# A nanobody against a Methanocella asparagine synthetase domain protein

The starting design was a 118-residue nanobody, modelled with its CDR loops against helices and loops of an asparagine synthetase domain-containing protein from Methanocella.

Target: MKVQVLYSGGKDSSLAAILLEPFFDVELVTCTFGLENTWEHAEEAARAIGFPFKLVRLDPAILDEGIDVMLKFGYPRHGISLVHRRALETVAVLGEAKYVADGTRRDDRAPKLSMGEIRSLEDRHGIRYIRPLAGYGRRAIEDLIAEHLEIIEGDTSAVPKADYETEIRSSMKTRLGVETYDRVFPPEHTQSRVLRRYSS

Starting nanobody: QVQLVESGGGLVQAGGSLRLSCVVSGSISGFVFLGWYRQAPGKQRELVAAINFRGFIYYVDSVKGRFTISKDNAKKTVYLQMNSLKPEDTADYFCNLEDEGDDDTEVWGQGTQVTVSS

Backbone model:
Amino acid sequence: MKVQVLYSGGKDSSLAAILLEPFFDVELVTCTFGLENTWEHAEEAARAIGFPFKLVRLDPAILDEGIDVMLKFGYPRHGISLVHRRALETVAVLGEAKYVADGTRRDDRAPKLSMGEIRSLEDRHGIRYIRPLAGYGRRAIEDLIAEHLEIIEGDTSAVPKADYETEIRSSMKTRLGVETYDRVFPPEHTQSRVLRRYSS
Amino acid sequence: QVQLVESGGGLVQAGGSLRLSCVVSGSISGFVFLGWYRQAPGKQRELVAAINFRGFIYYVDSVKGRFTISKDNAKKTVYLQMNSLKPEDTADYFCNLEDEGDDDTEVWGQGTQVTVSS
């Protein structure tokens, strides 16, 4: 059975892929607006942990919608959640896999689709949505990451995100200015990127 | 390890006022989002008011002009002043804080009940 995992090159989406591997043929999918090549870091991480990689282009209107939501709330979470939901739909529309997954945690800021929203997504596209990390608490996730993955951590400037979030940040800065960006996005202190997978 | 304790709820007549407090066990200056949510029986939890790290304030339309969110960093407390209360404001009220960092986690209190009688 094939599963497409929404992939950022980070620890959570990498662990999600590893947890699914015993049961599925895993393909890692990174979504991009096509504005930057930061997805190359996700491709490198995918290769390093041994999974096939696919790049998917998002509708540019999704970027505008996400930015508008971020400006409305004065905080990025709701806009990032909107874009994440639209990325899941974009992957589902591909029709390449019956199963679509992401690295959403039990207590994560990522979009928490309601049961009704999950059912609607699944029914509209004939897919099954999976959150492999949702059954684990924070410390259990940390233990599993330490067991399976070698990661590098640093601030955003040293360890850039490899998914659409970097493009959102850059777009807000260039289109609306650094002052507007600083009003919405708090300073980031720590990001992570996966270097390799420990042998199982 | 941060804990939140809400207080200030209770029974009040329509048109009355209450001030909710959310006391944080650690500094609130490090949080990037400070919010009050409410949940009526059988309904989903909704964001009522929030302050971001720059002091930008959000209110849901149903409470604009009646509710005021504020914070006091020295007292490690987030407040929700609720004036002109209506029966539809009856709910459990929850404080929510988000910190900075790569493994961002939400911190929630246990809630304080507000009941507005007609």
């Amino acid at each position: 059975m094939k599963v497409q995992v929404l992939y950022s090159g980070g620890k959570d989406s990498s662990l999600a892929a590893i947890l699914l591997e015993p049961f599925f043929d895993v393909e890692l999918v990174t979504c991009t607006f096509g504005l930057e090549n930061t997805w190359e870091h996700a491709e490198e991480a995918a290769r390093a942990i041994g999974f096939p990689f696919k790049l998917v282009r998002l509708d540019p209107a999704i970027l505008d919608e996400g930015i508008d939501v971020m400006l409305k709330f004065g905080y990025p979470r709701h806009g990032i959640s909107l874009v994440h939901r639209r990325a899941l739909e974009t992957v589902a529309v591909l029709g390449e896999a019956k199963y679509v997954a992401d690295g959403t945690r039990r207590d994560d800021r990522a979009p928490k689709l309601s049961m009704g929203e999950i059912r609607s997504l699944e029914d509209r596209h004939g897919i099954r949505y999976i959150r492999p990390l949702a059954g684990y608490g924070r410390r259990a996730i940390e233990d599993l990451i330490a067991e399976h993955l070698e990661i590098i951590e640093g601030d955003t400037s040293a360890v850039p995100k490899a998914d659409y979030e970097t493009e959102i940040r850059s777009s807000m800065k260039t289109r609306l200015g650094v002052e507007t960006y600083d009003r919405v996005f708090p300073p980031e202190h720590t990001q992570s990127r996966v270097l390799r997978r420990y042998s199982s | 390890q941060v804990q939140l304790v809400e207080s200030g709820g209770g029974l009040v007549q329509a048109g009355g006022s209450l001030r909710l407090s959310c006391v944080v066990s650690g500094s609130i200056s490090g949080f990037v989002f400070l919010g009050w949510y409410r949940q009526a029986p059988g309904k989903q939890r909704e964001l009522v008011a929030a302050i971001n790290f720059r002091g930008f304030i959000y209110y849901v339309d149903s409470v604009k002009g009646r509710f005021t969110i504020s914070k006091d960093n020295a007292k490690k407390t987030v407040y929700l002043q609720m004036n002109s209360l209506k029966p539809e404001d009856t709910a459990d009220y929850f404080c929510n804080l988000e910190d900075e960092g790569d493994d961002d986690t939400e911190v929630w209190g246990q809630g304080t009940q507000v009941t507005v009688s007609s």

Numbering runs sequentially along each chain, without an antibody scheme. Every structure here, like every gain, loss or tie, is a computational estimate rather than a measurement.

CDR1 and CDR2 laid mostly aromatic side chains on two stretches of the target, Phe73 to Tyr75 and Arg183 to Pro186. The acidic CDR3 formed salt bridges with the target's Lys11, Arg77, Arg109 and Arg138. Each round modified the working design, meaning the best so far.

## The Tyr75 and Pro186 loops

Round 1 put valine in place of the binder's Phe53, which packed against target residues Arg183 to Pro186. The complex was predicted to be less stable. No reliable pose emerged, and valine was probably too short to cover that stretch.

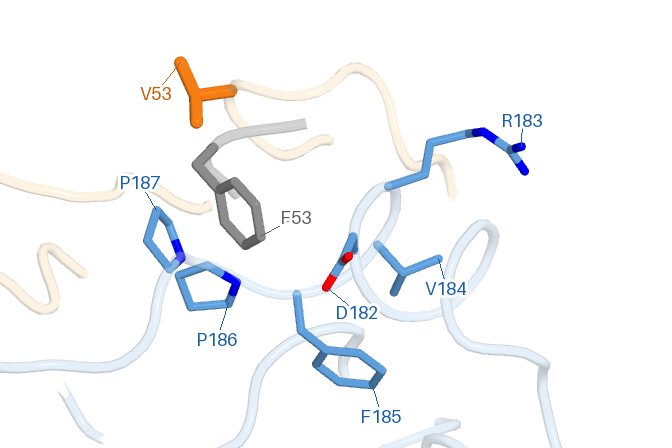
Valine replacing Phe53 near target Arg183 to Pro186, with the old side chain gray, the new one orange and target residues blue. Only one of the repeated predictions is pictured each time, with dashes for its possible hydrogen bonds; the discussion ignores those that don't recur across predictions.

Round 2 put tyrosine in place of Phe33, serine in place of Asn52 and asparagine in place of Asp103. These had respectively touched target Tyr75, hydrogen-bonded to the Gly74 and Arg183 backbones, and paired with Arg138. The variant appeared in the model to bind about as tightly. The pose shifted and those polar links disappeared, perhaps offset by new packing, including Tyr33 on target His78.

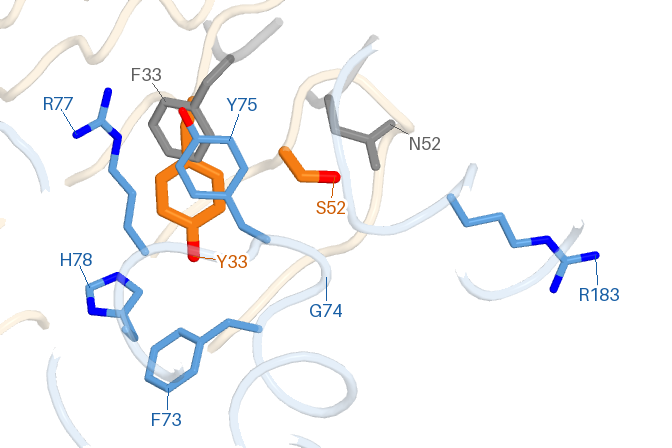
Tyrosine replacing Phe33 and serine replacing Asn52, with target Phe73 to Tyr75, His78 and Arg183.

Round 3 put tyrosine in place of CDR3's Gly101, which had no consistent target contact. This left the binder far better at binding in the model, and it became the working design. The ring lay against target Pro186, Pro187 and His189, while a shift in pose brought the binder's Phe31 onto both prolines. Aromatic rings stack well on proline, which plausibly outweighed losses such as the salt bridge from Asp103 to target Arg138.

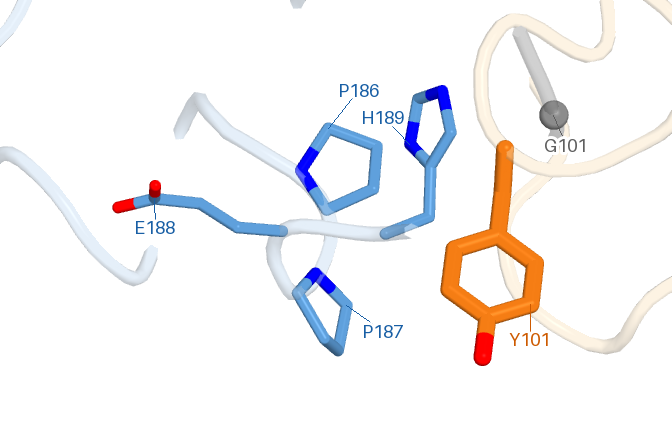
Tyrosine replacing Gly101 beside target Pro186 to His189, with the old binder laid onto the new pose.

Round 4 put alanine in place of Val32, methionine in place of Phe53 and aspartate in place of Glu100. Val32 had grazed target Tyr75, Phe53 covered Tyr75 and Val184 to Pro186, and Glu100 lay on Tyr75 and Pro76. The predicted interaction was greatly weakened, with no dependable pose. Losing the ring at 53 would fit round 1, but it was not isolated here.

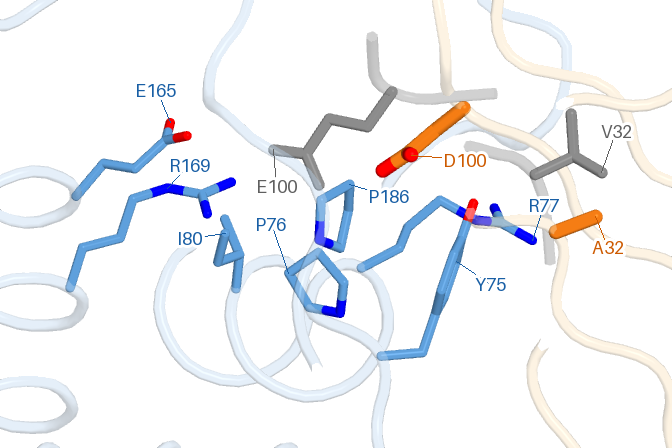
Aspartate replacing Glu100 and alanine replacing Val32, near target Tyr75, Pro76, Glu165 and Pro186.

Round 5 put phenylalanine in place of the binder's Tyr101, which rested on target Pro186, Pro187 and His189. Predicted binding resembled that of the working design, so tyrosine stayed. Phenylalanine retained only the Pro187 contact, suggesting that the hydroxyl was dispensable.

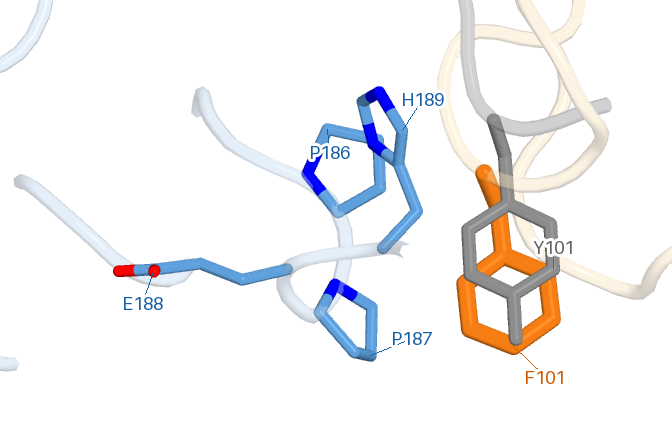
Phenylalanine replacing Tyr101 beside target Pro186 to His189.

Round 6 put arginine in place of Tyr58, serine in place of Glu98 and leucine in place of Tyr101. Tyr58 had packed on target Lys72 and Phe73, Glu98 paired with Arg77, and Tyr101 covered the prolines. The computed result was a large regression, and the binder could not be placed reliably. Two rings and a salt bridge went together, so the blame could not be divided.

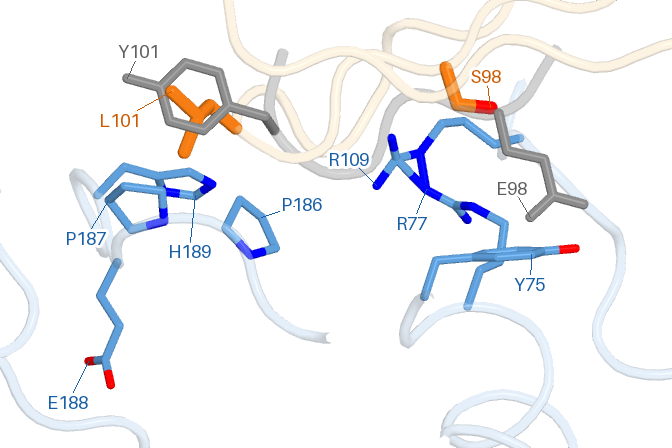
Leucine replacing Tyr101 and serine replacing Glu98, with target Arg77 and Pro186 to His189.

Round 7 put isoleucine in place of CDR1's Phe31, which packed on target Pro186 and Pro187 and made a backbone hydrogen bond to Tyr75. The complex was expected to be much less stable, and no convincing pose was found. A branched side chain seemingly could not stand in for the flat ring in this arrangement.

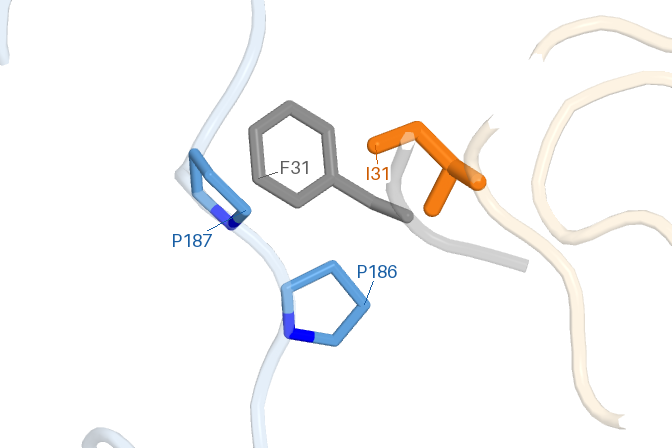
Isoleucine replacing Phe31 beside target Pro186 and Pro187.

## The surface from Lys72 to His78

Round 8 put aspartate in place of Tyr58 and tyrosines in place of Glu98 and Asp99. Tyr58 had lain on target Lys72 and Phe73, Glu98 paired with Arg77, and Asp99 only brushed Tyr75. The variant appeared in the model to bind far less tightly. Its pose was uncertain, leaving lost packing, lost charge pairing and crowding all possible.

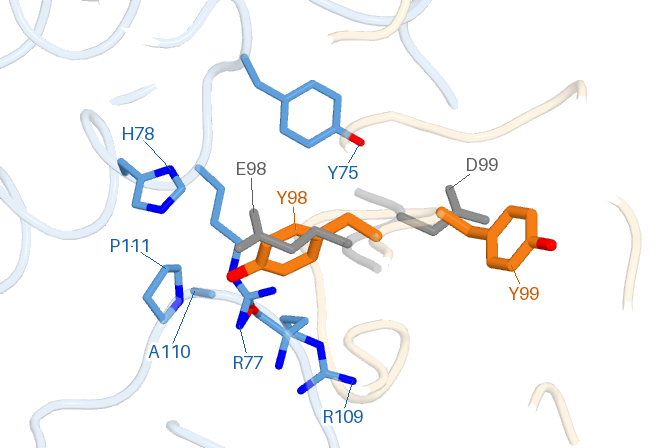
Tyrosines replacing Glu98 and Asp99 near target Tyr75, Arg77 and Arg109, with the variant laid onto the earlier pose.

Round 9 put alanine in place of Phe33, tyrosine in place of Phe53 and glutamine in place of Tyr101. Phe33 had packed against target Phe73, Tyr75 and His78, and the other two shared Pro186. This left the binder much worse at binding in the model, without a trustworthy pose. Removing two rings may have sufficed, so tyrosine at 53 could not be judged.

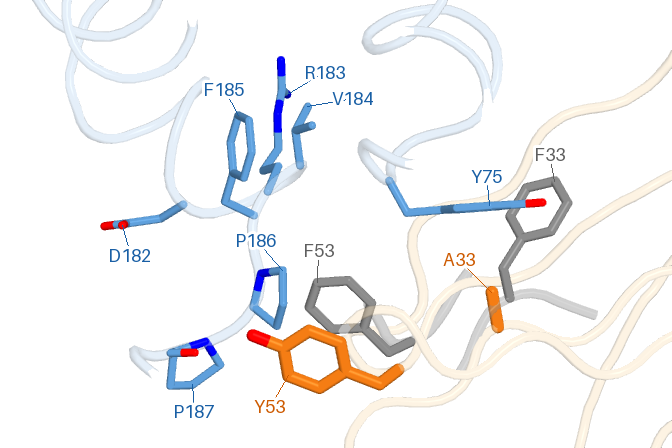
Tyrosine replacing Phe53 and alanine replacing Phe33, with target Tyr75 and Asp182 to Pro187.

Round 10 put isoleucines in place of Phe33 and Tyr58, both on target Phe73, and leucine in place of Arg54, which hydrogen-bonded to the target's Asp182 backbone. The predicted interaction was sharply weakened. No credible pose remained, possibly because the aromatic packing around Phe73 was disrupted.

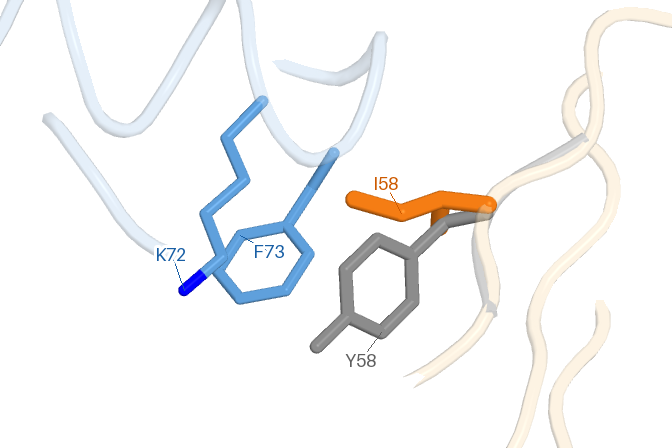
Isoleucine replacing Tyr58 beside target Lys72 and Phe73, with the variant laid onto the earlier pose.

Round 11 put valine in place of Phe53, tryptophan in place of Tyr58 and arginine in place of Glu100. These had touched the target around Pro186, Phe73 and Pro76, respectively. Predicted binding trailed far behind the working design, with no settled pose. Valine at 53 had already hurt by itself, so little could be inferred about its companions.

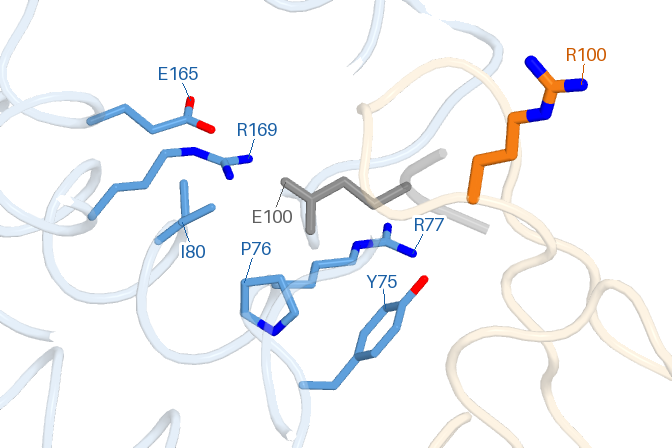
Arginine replacing Glu100 near target Tyr75, Pro76 and Glu165, with the variant laid onto the earlier pose.

Round 12 put isoleucine alone in place of the binder's Phe33, which lay against target Phe73, Tyr75 and His78. The computed result was a steep regression, again without a reliable pose. This substitution could thus account for round 10. Since tyrosine had been tolerated in round 2, the three target rings apparently favored an aromatic partner.

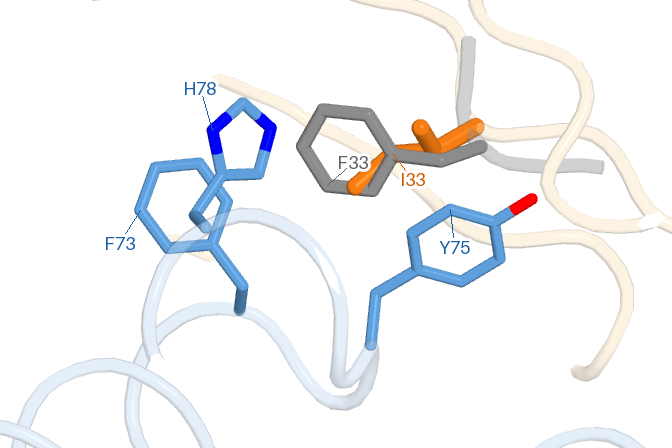
Isoleucine replacing Phe33 among target Phe73, Tyr75 and His78.

## CDR3 and the charged rim

Round 13 put aspartate alone in place of the binder's Glu100, which packed on target Tyr75 and Pro76, made a backbone hydrogen bond to Tyr75 and sat near the like-charged Glu165. The complex was predicted to be about as stable, and glutamate stayed. Aspartate merely grazed target His189, so lost contacts may have been balanced by reduced repulsion.

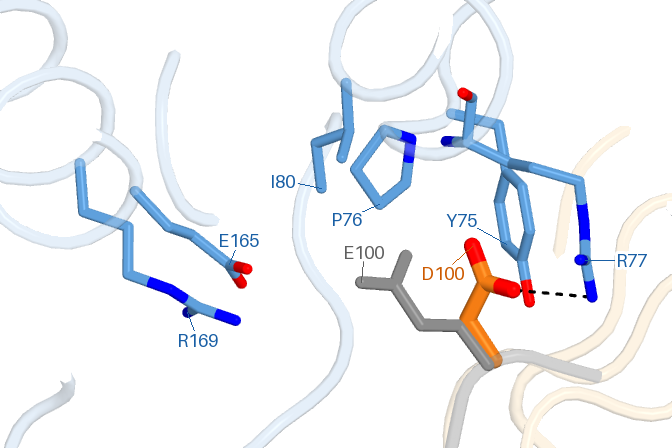
Aspartate replacing Glu100 near target Tyr75, Pro76 and Glu165.

Round 14 put glutamate in place of the binder's Asp104, which paired with target Arg109 close to Asp108. The variant appeared in the model to bind about as tightly and was not kept. Glutamate paired with target Arg138 instead, apparently an even exchange.

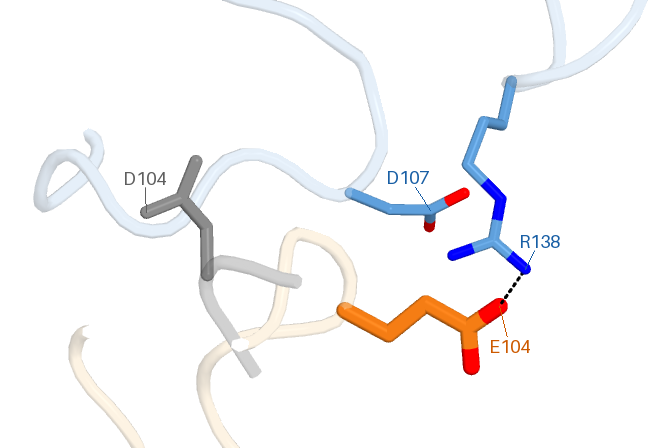
Glutamate replacing Asp104 near target Asp107 and Arg138, with the old binder laid onto the new pose.

Round 15 put threonine in place of Asn52, phenylalanine in place of Glu98 and arginine in place of Tyr101. The originals had engaged the target's Gly74 and Arg183 backbones, Arg77 and the prolines, respectively. The binder was left no better or worse in the model. Arg101 found no lasting partner, but Phe98 packed on target Tyr75 and Arg77. In the shifted pose, framework Tyr37 and Gln44 hydrogen-bonded to target Phe73 and Lys72, perhaps compensating.

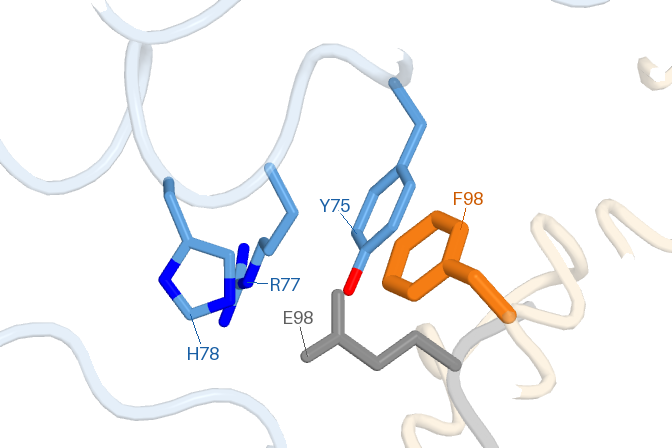
Phenylalanine replacing Glu98 beside target Tyr75, Arg77 and His78.

## The CDR2 edge and the Pro76–Glu165 region

Round 16 put threonine in place of Val32, leucine in place of Arg54 and glycine in place of Phe56. Val32 had skimmed target Tyr75, Arg54 bonded to the Asp182 backbone, and Phe56 covered Phe73 and Gly74. The predicted interaction was roughly preserved, and the working design stood. Leu54 still packed on target Arg183, while Gly56 made no regular contact. The contacts did not explain why these losses cost so little.

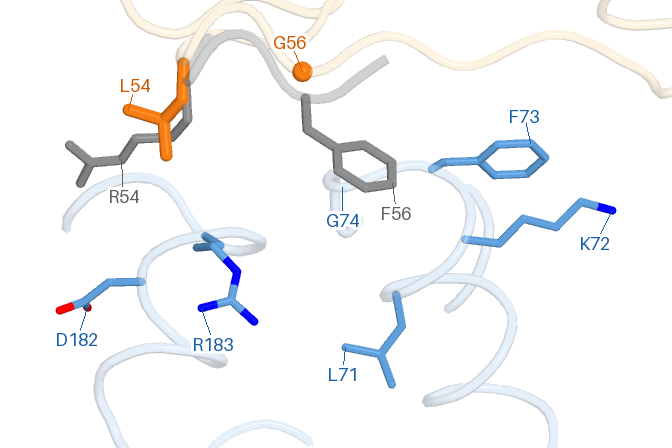
Leucine replacing Arg54 and glycine replacing Phe56, with target Phe73, Gly74, Asp182 and Arg183.

Round 17 put aspartate in place of Val32, tyrosine in place of Glu100 and proline in place of Thr105. Val32 had scarcely met target Tyr75, Glu100 lay on Tyr75 and Pro76 near Glu165, and Thr105 had no stable contact. Predicted binding surpassed that of the working design, and all three were kept. Tyr100 packed against target Tyr75 to Arg77 and Pro186, and hydrogen-bonded to Glu165. Asp32 met target Pro186 and Pro105 lay on Asp107 and Arg138, while the binder's Phe31 lost its contacts. Trading repulsion for a hydrogen bond was a plausible contributor, but no substitution was tested alone.

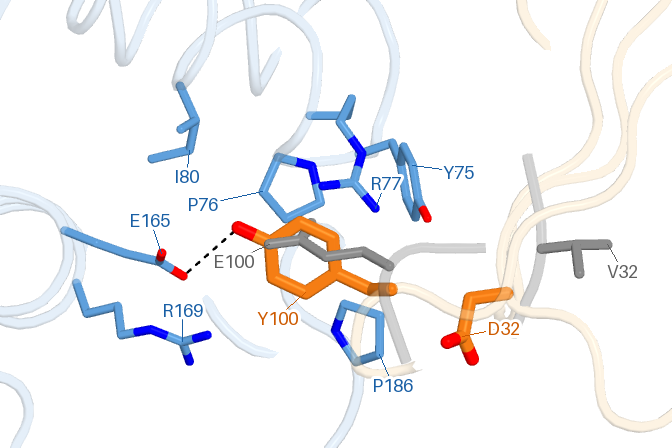
Tyrosine replacing Glu100 and aspartate replacing Val32, with target Tyr75 to Arg77, Glu165 and Pro186.

## What the target wants

The best design carried Asp32, Tyr100, Tyr101 and Pro105. It was predicted to bind far better than the start, with moderate confidence in the modelled interface.

Final nanobody: QVQLVESGGGLVQAGGSLRLSCVVSGSISGFDFLGWYRQAPGKQRELVAAINFRGFIYYVDSVKGRFTISKDNAKKTVYLQMNSLKPEDTADYFCNLEDYYDDDPEVWGQGTQVTVSS

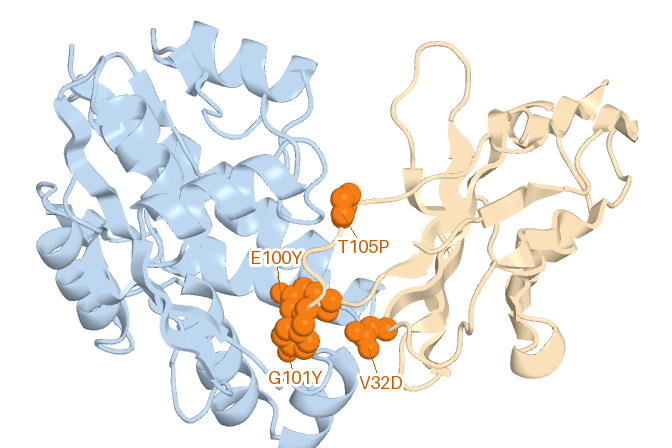
The final complex, with the target pale blue, the binder pale orange and side chains differing from the start as orange spheres.

The predictions favored aromatic rings over the target's Tyr75 and Pro186 loops: phenylalanine at binder position 53, and phenylalanine or tyrosine at 33 and 101. The ring at 101 gave the clearest gain, though one rearranged variant managed without it. Alongside Asp32 and Pro105, they favored tyrosine at 100, where it could pack and donate a hydrogen bond to target Glu165.

Tyr58 on target Phe73 and Glu98 on Arg77 seemed worth retaining, although neither was changed alone. Binder positions 52, 54, 56, 103 and 104 looked more forgiving. The predictions argued most directly against branched aliphatic side chains at 33 and 53, and at 31 while that ring rested on the target's prolines.